Student: The target is a GDP-mannose pyrophosphatase from Acidobacteriota.

Target sequence: MPEVLASEEVFSGRVIEVAVDTVREGDQTYTREVVRHNGGAGVVAYFDDGTIALVRQYRHPTGRYVTELPAGKIEAGERPEECAARELEEEIGARAGRLELLSEFFTTPGFCAEKLWVYLATELTVTAQSLEDDELVEVVRIPLARALEMVASREIEDAKTIIGILLAAPRLS

Starting binder: GKGLEGLEDKSQEEFFDLFEELGIKDGEDFLAFYAEVKKETDNQEVLIYVLYSFIEYMQLKLEEENQ

Tutor: Every structure and effect here comes from computed predictions, not from measurement.

Student: The first step swaps G27H, Q44W and Y52G in the binder. What happens?

Tutor: G27's backbone hydrogen-bonds to target E149, Q44 grazes target P170 and R171, and Y52 has no steady contact. The step is predicted to be very damaging, leaving no reliable pose. Histidine may crowd a close backbone approach, though no swap is isolated.

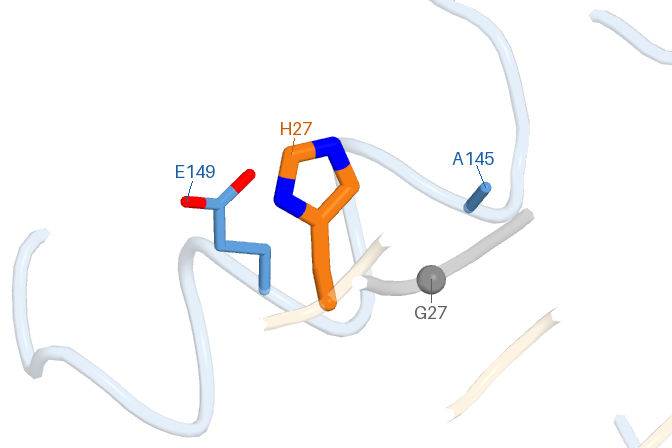
G27H near target A145 and E149, with old side chains gray, new ones orange and target residues blue. Only one of the repeated predictions is pictured each time, with dashes for its possible hydrogen bonds; the discussion ignores those that don't recur across predictions.

Student: What about K38I, Q44A and L47N?

Tutor: K38 hydrogen-bonds to the target backbone at A169 and L172 and, like L47, rests on P170. Predicted affinity decreases sharply, and the binder cannot be placed with confidence. Isoleucine cannot make lysine's side-chain hydrogen bonds, which may contribute.

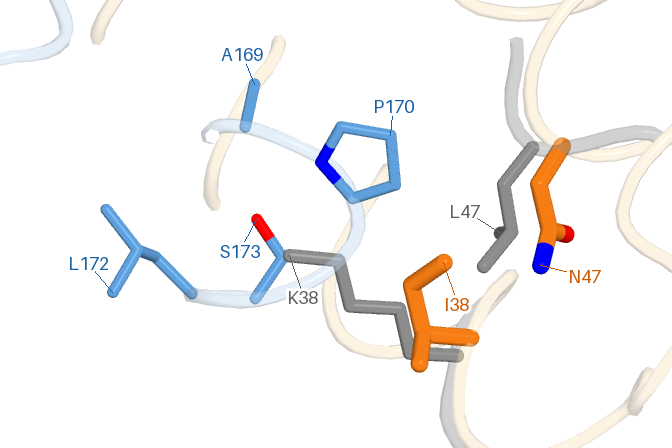
K38I and L47N near target A169, P170, L172 and S173.

Student: And K38Q, L47I and Y52W?

Tutor: These again replace two residues against target P170, plus the noncontacting Y52. The modelled interface deteriorates badly. Glutamine can donate hydrogen bonds, but without a trustworthy pose the cause stays open.

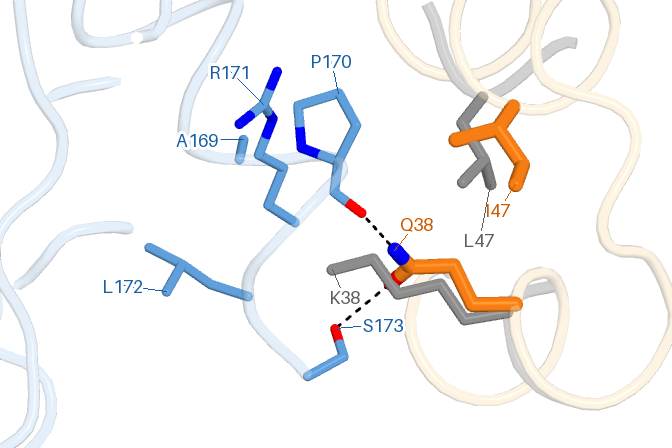
K38Q and L47I near target residues A169 to S173.

Student: Next come G27E, L51F and I55W.

Tutor: Besides G27's hydrogen bond, this involves L51, against target L148, L166 and P170, and I55, against A152 and L166. It is expected to reduce affinity greatly, with no dependable pose. The rings may be too bulky, and glutamate may repel target E149.

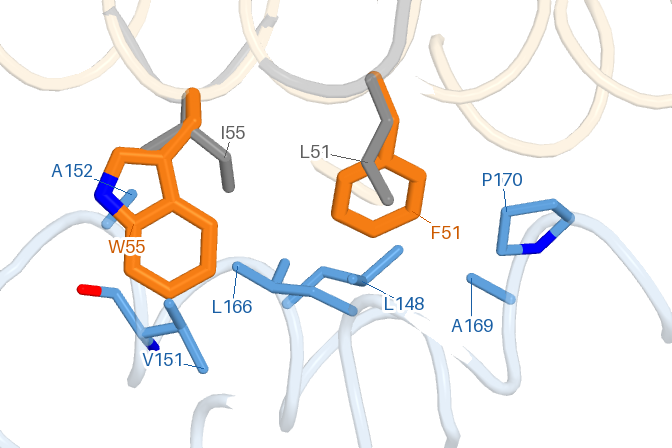
I55W and L51F laid onto the earlier pose, near target L148, A152, L166 and P170.

Student: How do Y34L, Q44M and L51T fare?

Tutor: Y34 lies against target A169 and P170, Q44 skims P170 and R171, and L51 meets L148, L166 and P170. The modelled interface improves, making this the best design so far, and all three swaps carry forward. L34 touches target S173, M44 packs against P170 and R171, and T51 keeps only P170. Binder K38 shifts its hydrogen bonding to the backbone of P170 and S173, and I48 reaches target L167. Smaller residues at 34 and 51 may let the helices settle differently, but the credit is shared.

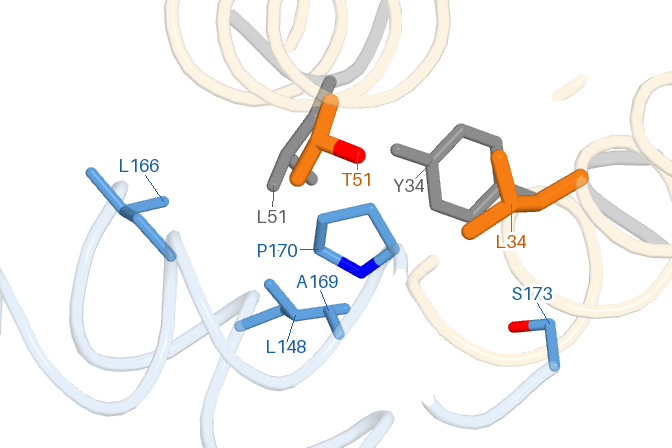
L51T and Y34L near target L148, L166, A169, P170 and S173.

Student: From that design, what do K38L, I48W and L62Q do?

Tutor: K38 holds the target backbone, I48 contacts L167, and L62 contacts S153. The step is predicted to weaken binding severely, and no credible pose emerges. Lost hydrogen bonds or extra bulk could be responsible.

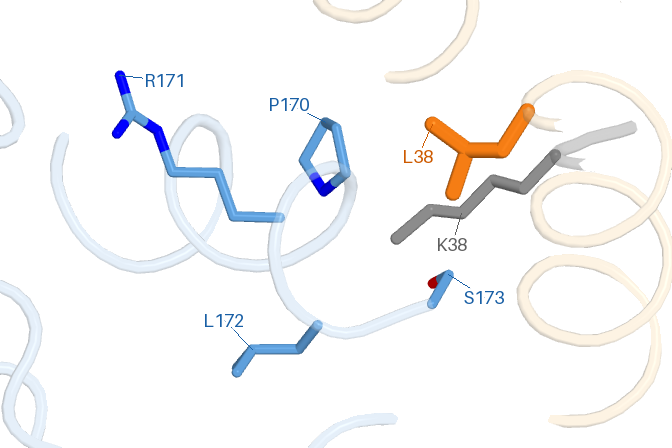
K38L near target P170, R171, L172 and S173.

Student: Suppose I48W comes with L34S and K38Q.

Tutor: L34 and K38 both touch target S173, and I48 sits on L167. Predicted affinity decreases. S34 has no steady contact and W48 trades L167 for P170, while Q38 hydrogen-bonds to the backbone of P170 and L172. Keeping a donor may explain why this loss is milder than the previous one.

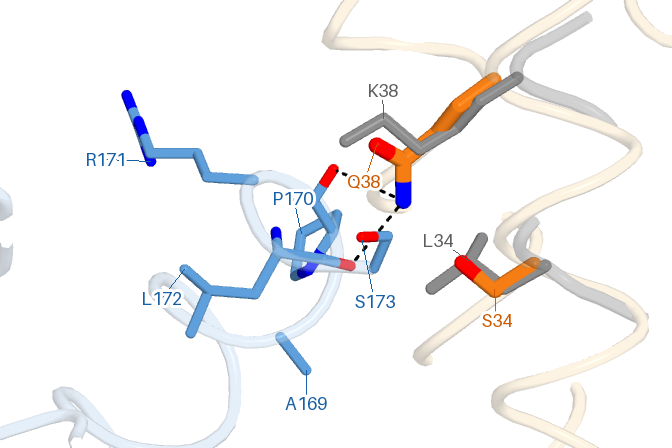
K38Q and L34S near target residues A169 to S173.

Student: What about L34N, M44E and I55K?

Tutor: L34 meets target S173, M44 covers P170 and R171, and I55 nestles among L148, V151, A152 and L166. This is predicted to be highly damaging. E44 forms a salt bridge with R171, but the pose shifts, N34 makes only glancing contact, and K38 loses its bond to P170. K55 retains just A152 and L166, and its charge probably suits that nonpolar patch poorly.

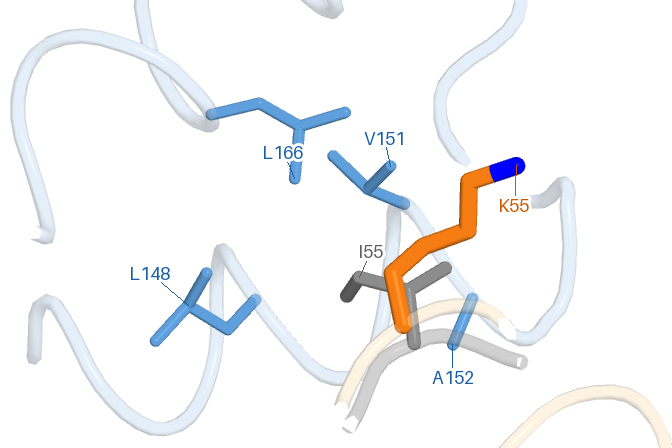
I55K near target L148, V151, A152 and L166.

Student: And G27V, I48Y and Q59I?

Tutor: G27 bonds to target E149, I48 touches L167, and Q59 rests on A152 and hydrogen-bonds to its backbone. The modelled interface deteriorates greatly, leaving the pose uncertain. Added bulk at 27 or 48 is a plausible cause.

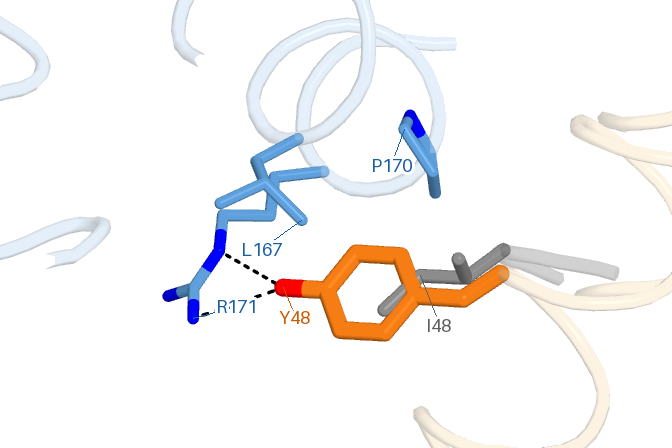
I48Y near target L167, P170 and R171.

Student: Then F30Y, L31M and M58T?

Tutor: F30 brushes target L148, L31 packs against L144, A145 and L148, and M58 brushes A152. The step is expected to reduce affinity. Y30 and T58 make firmer contact with those same partners, but M31 loses L144 and binder L34 leaves S173. Leucine's branched shape may fit this patch better.

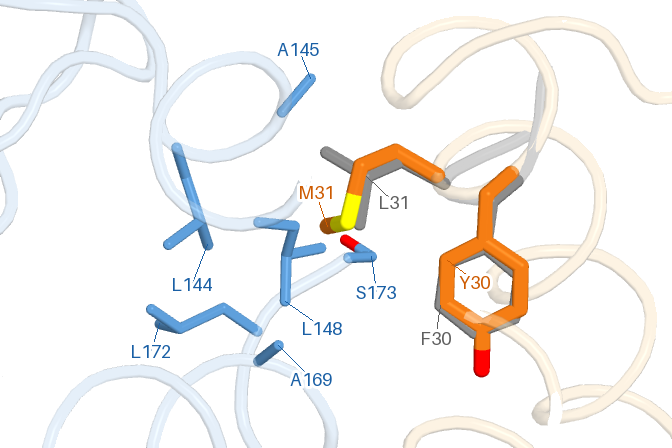
L31M and F30Y near target L144, A145 and L148.

Student: What follows from A35N, K38E and I48V?

Tutor: A35 grazes target S173, K38 bonds to the backbone at P170 and S173, and I48 meets L167. Predicted affinity decreases steeply. N35 and V48 keep their predecessors' contacts, whereas E38 touches S173 without hydrogen bonding. Glutamate cannot donate to backbone carbonyls, making it the likeliest cause.

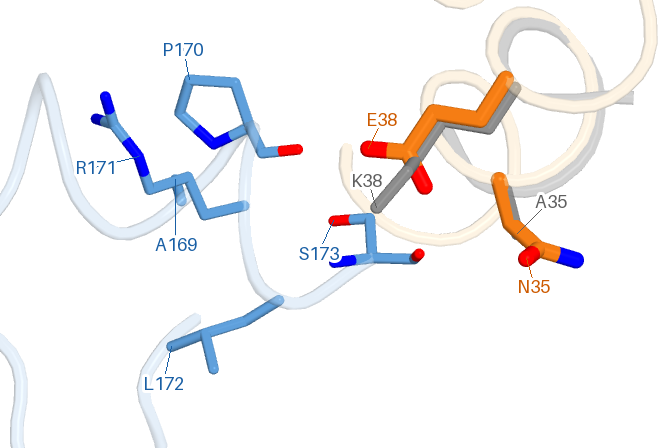
K38E and A35N near target residues A169 to S173.

Student: How about F30L, L31Q and F54M?

Tutor: Both phenylalanines lightly touch target L148, while L31 spans L144, A145 and L148. A large weakening of binding is predicted. L30 now packs against L148, but Q31 and M54 lose it. Q31 gains a hydrogen bond to A145's backbone, apparently a poor exchange for nonpolar packing.

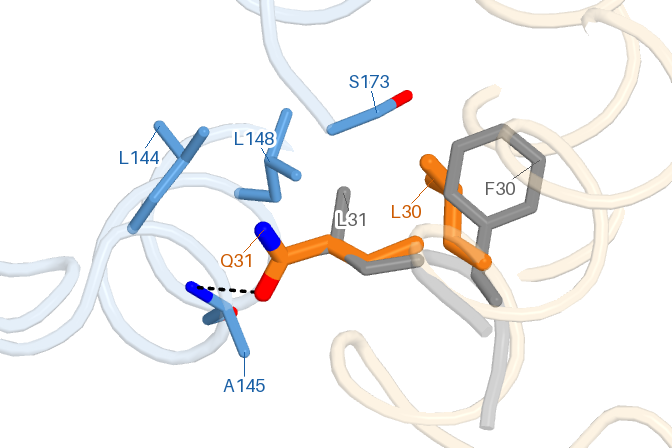
L31Q and F30L near target L144, A145, L148 and S173.

Student: Next are K38V, L47M and I55E.

Tutor: K38 grips the target backbone, L47 now only skims P170, and I55 fills the patch around A152. The step is predicted to be very damaging, with no reliable pose. Removing a donor and burying a charge could each be costly.

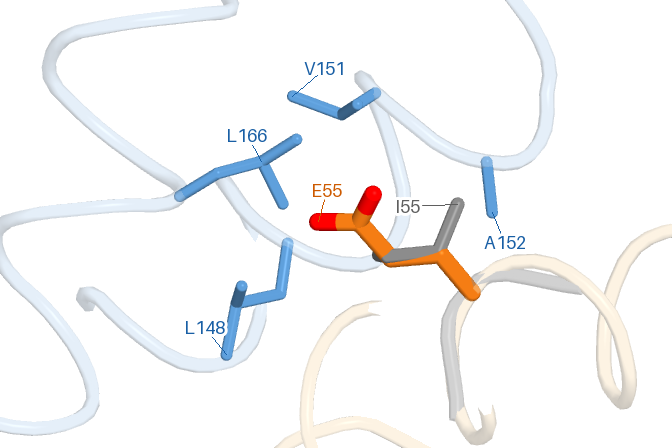
I55E laid onto the earlier pose, near target L148, V151, A152 and L166.

Student: What do E28D, T51N and L62M give?

Tutor: E28 contacts target A145, T51 contacts P170, and L62 contacts S153. The modelled interface deteriorates markedly. N51 adds a hydrogen bond to L166's backbone and M62 adds A152, but D28 pulls back and binder M44 loses P170. That lost packing may matter, though the contacts hardly explain so large a drop.

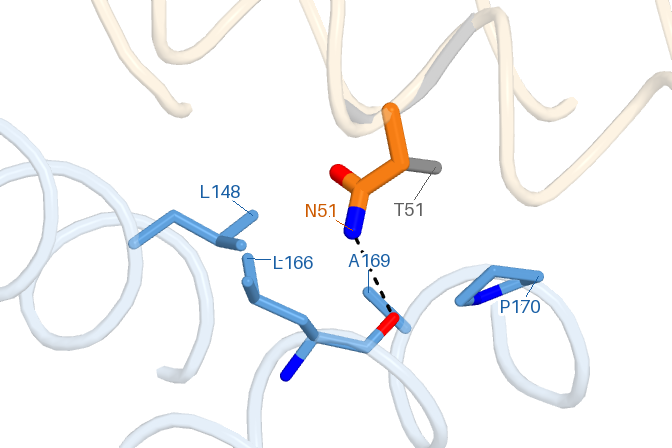
T51N near target L148, L166, A169 and P170.

Student: And L62M with L31V and M44R?

Tutor: L62 touches target S153, L31 covers L144, A145 and L148, and M44 lies on P170 and R171. This is expected to reduce affinity substantially. M62 again adds A152, but V31 keeps only A145, and R44 loses P170 while bringing positive charge beside R171. Shorter reach and repulsion probably both hurt.

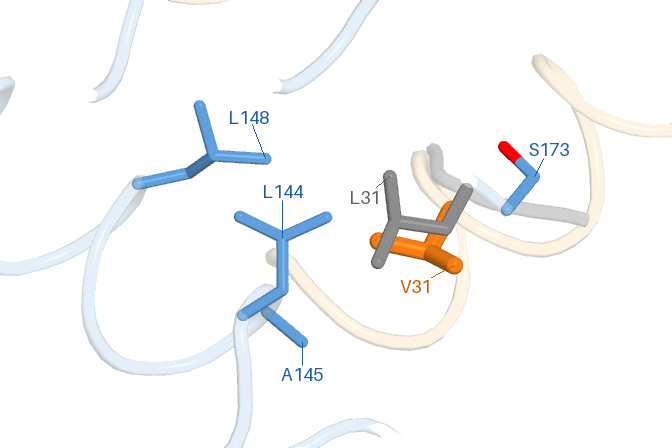
L31V near target L144, A145, L148 and S173.

Student: What about K38L, I55H and Q59H?

Tutor: K38 and Q59 hydrogen-bond to the target backbone, and I55 occupies the nonpolar patch. Predicted affinity decreases drastically, and the binder's placement is uncertain. Leucine offers no side-chain donor, and histidine may be too polar for position 55.

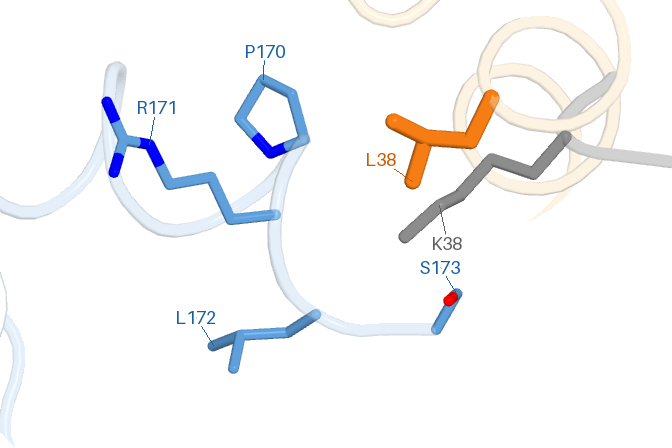
K38L near target P170, R171, L172 and S173.

Student: How do G27V, A35G and K38F fare?

Tutor: G27 bonds to target E149, A35 brushes S173, and K38 bonds to P170 and S173. The step is predicted to weaken binding greatly, without a convincing pose. Both hydrogen-bonding sites may be disturbed, and glycine could loosen the helix.

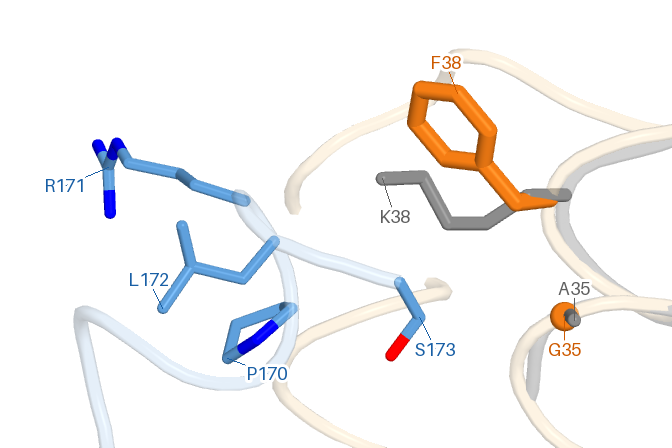
K38F and A35G laid onto the earlier pose, near target residues P170 to S173.

Student: And I55V, M58L and Q59R?

Tutor: I55 contacts target L148, V151, A152 and L166, M58 grazes A152, and Q59 hydrogen-bonds to A152's backbone. The step is predicted to be advantageous, so all three swaps enter the best design so far. V55 gives up only L148, and L58 packs against E149 and A152. R59 stays on A152 but loses the hydrogen bond and approaches the like-charged R154. Snugger packing at 55 and 58 may outweigh that, though no swap is tested alone.

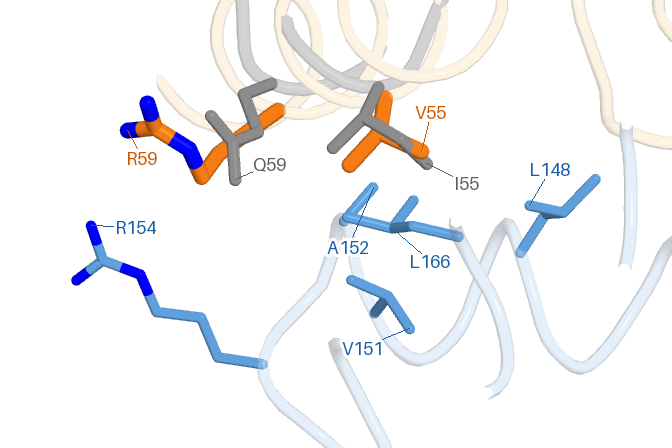
I55V and Q59R near target L148, V151, A152, R154 and L166.

Student: What do E21K, I48V and V50A do to that design?

Tutor: E21 and V50 have no steady target contact, and I48 touches target L167 and P170. The step is predicted to be tolerated, with essentially no change, and is not carried forward. V48 keeps both contacts, K21 and A50 make none, and binder T51 gains L166. This supports suspecting K38E, rather than I48V, in their earlier pairing.

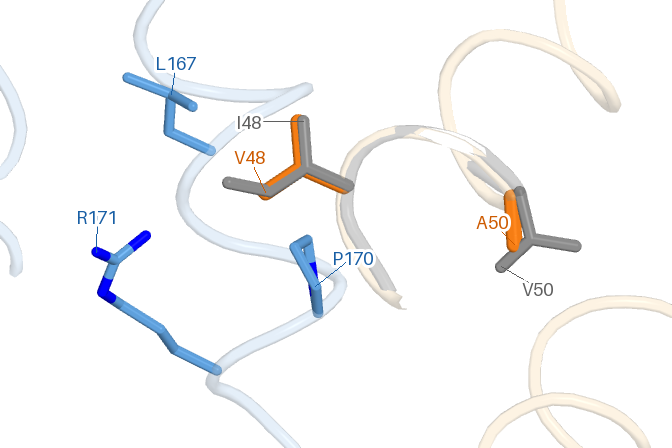
I48V and V50A near target L167, P170 and R171.

Student: Which design is best overall?

Tutor: The one carrying Y34L, Q44M, L51T, I55V, M58L and Q59R. Its modelled interface is confident and far better than the starting one.

Final binder: GKGLEGLEDKSQEEFFDLFEELGIKDGEDFLAFLAEVKKETDNMEVLIYVTYSFVEYLRLKLEEENQ

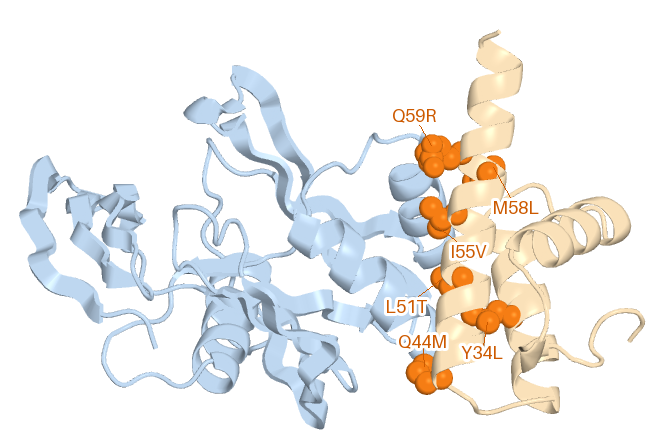
The whole final complex, with the target pale blue, the binder pale orange and the changed side chains as orange spheres.

Student: So what does this target want from a binder?

Tutor: The predictions favor compact, mostly nonpolar packing between two hydrogen-bonding sites: binder G27 beside target E149, and K38 donating to the backbone at P170. They favor leucine at 31 against target L144, A145 and L148, methionine at 44 over P170 and R171, and isoleucine or valine at 48 against L167 and P170. Along that same binder helix, they favor a small threonine at 51 on P170, valine at 55 against V151, A152 and L166, and leucines at 58 and 62 on A152 and S153.

Since swaps always come in groups, each preference is an inference. The predictions argue against replacing G27 or K38, shortening L31 or making it polar, placing large rings at 48, 51 or 55, and putting charge at 44 or 55. They also disfavor giving up nonpolar packing for a new salt bridge or hydrogen bond.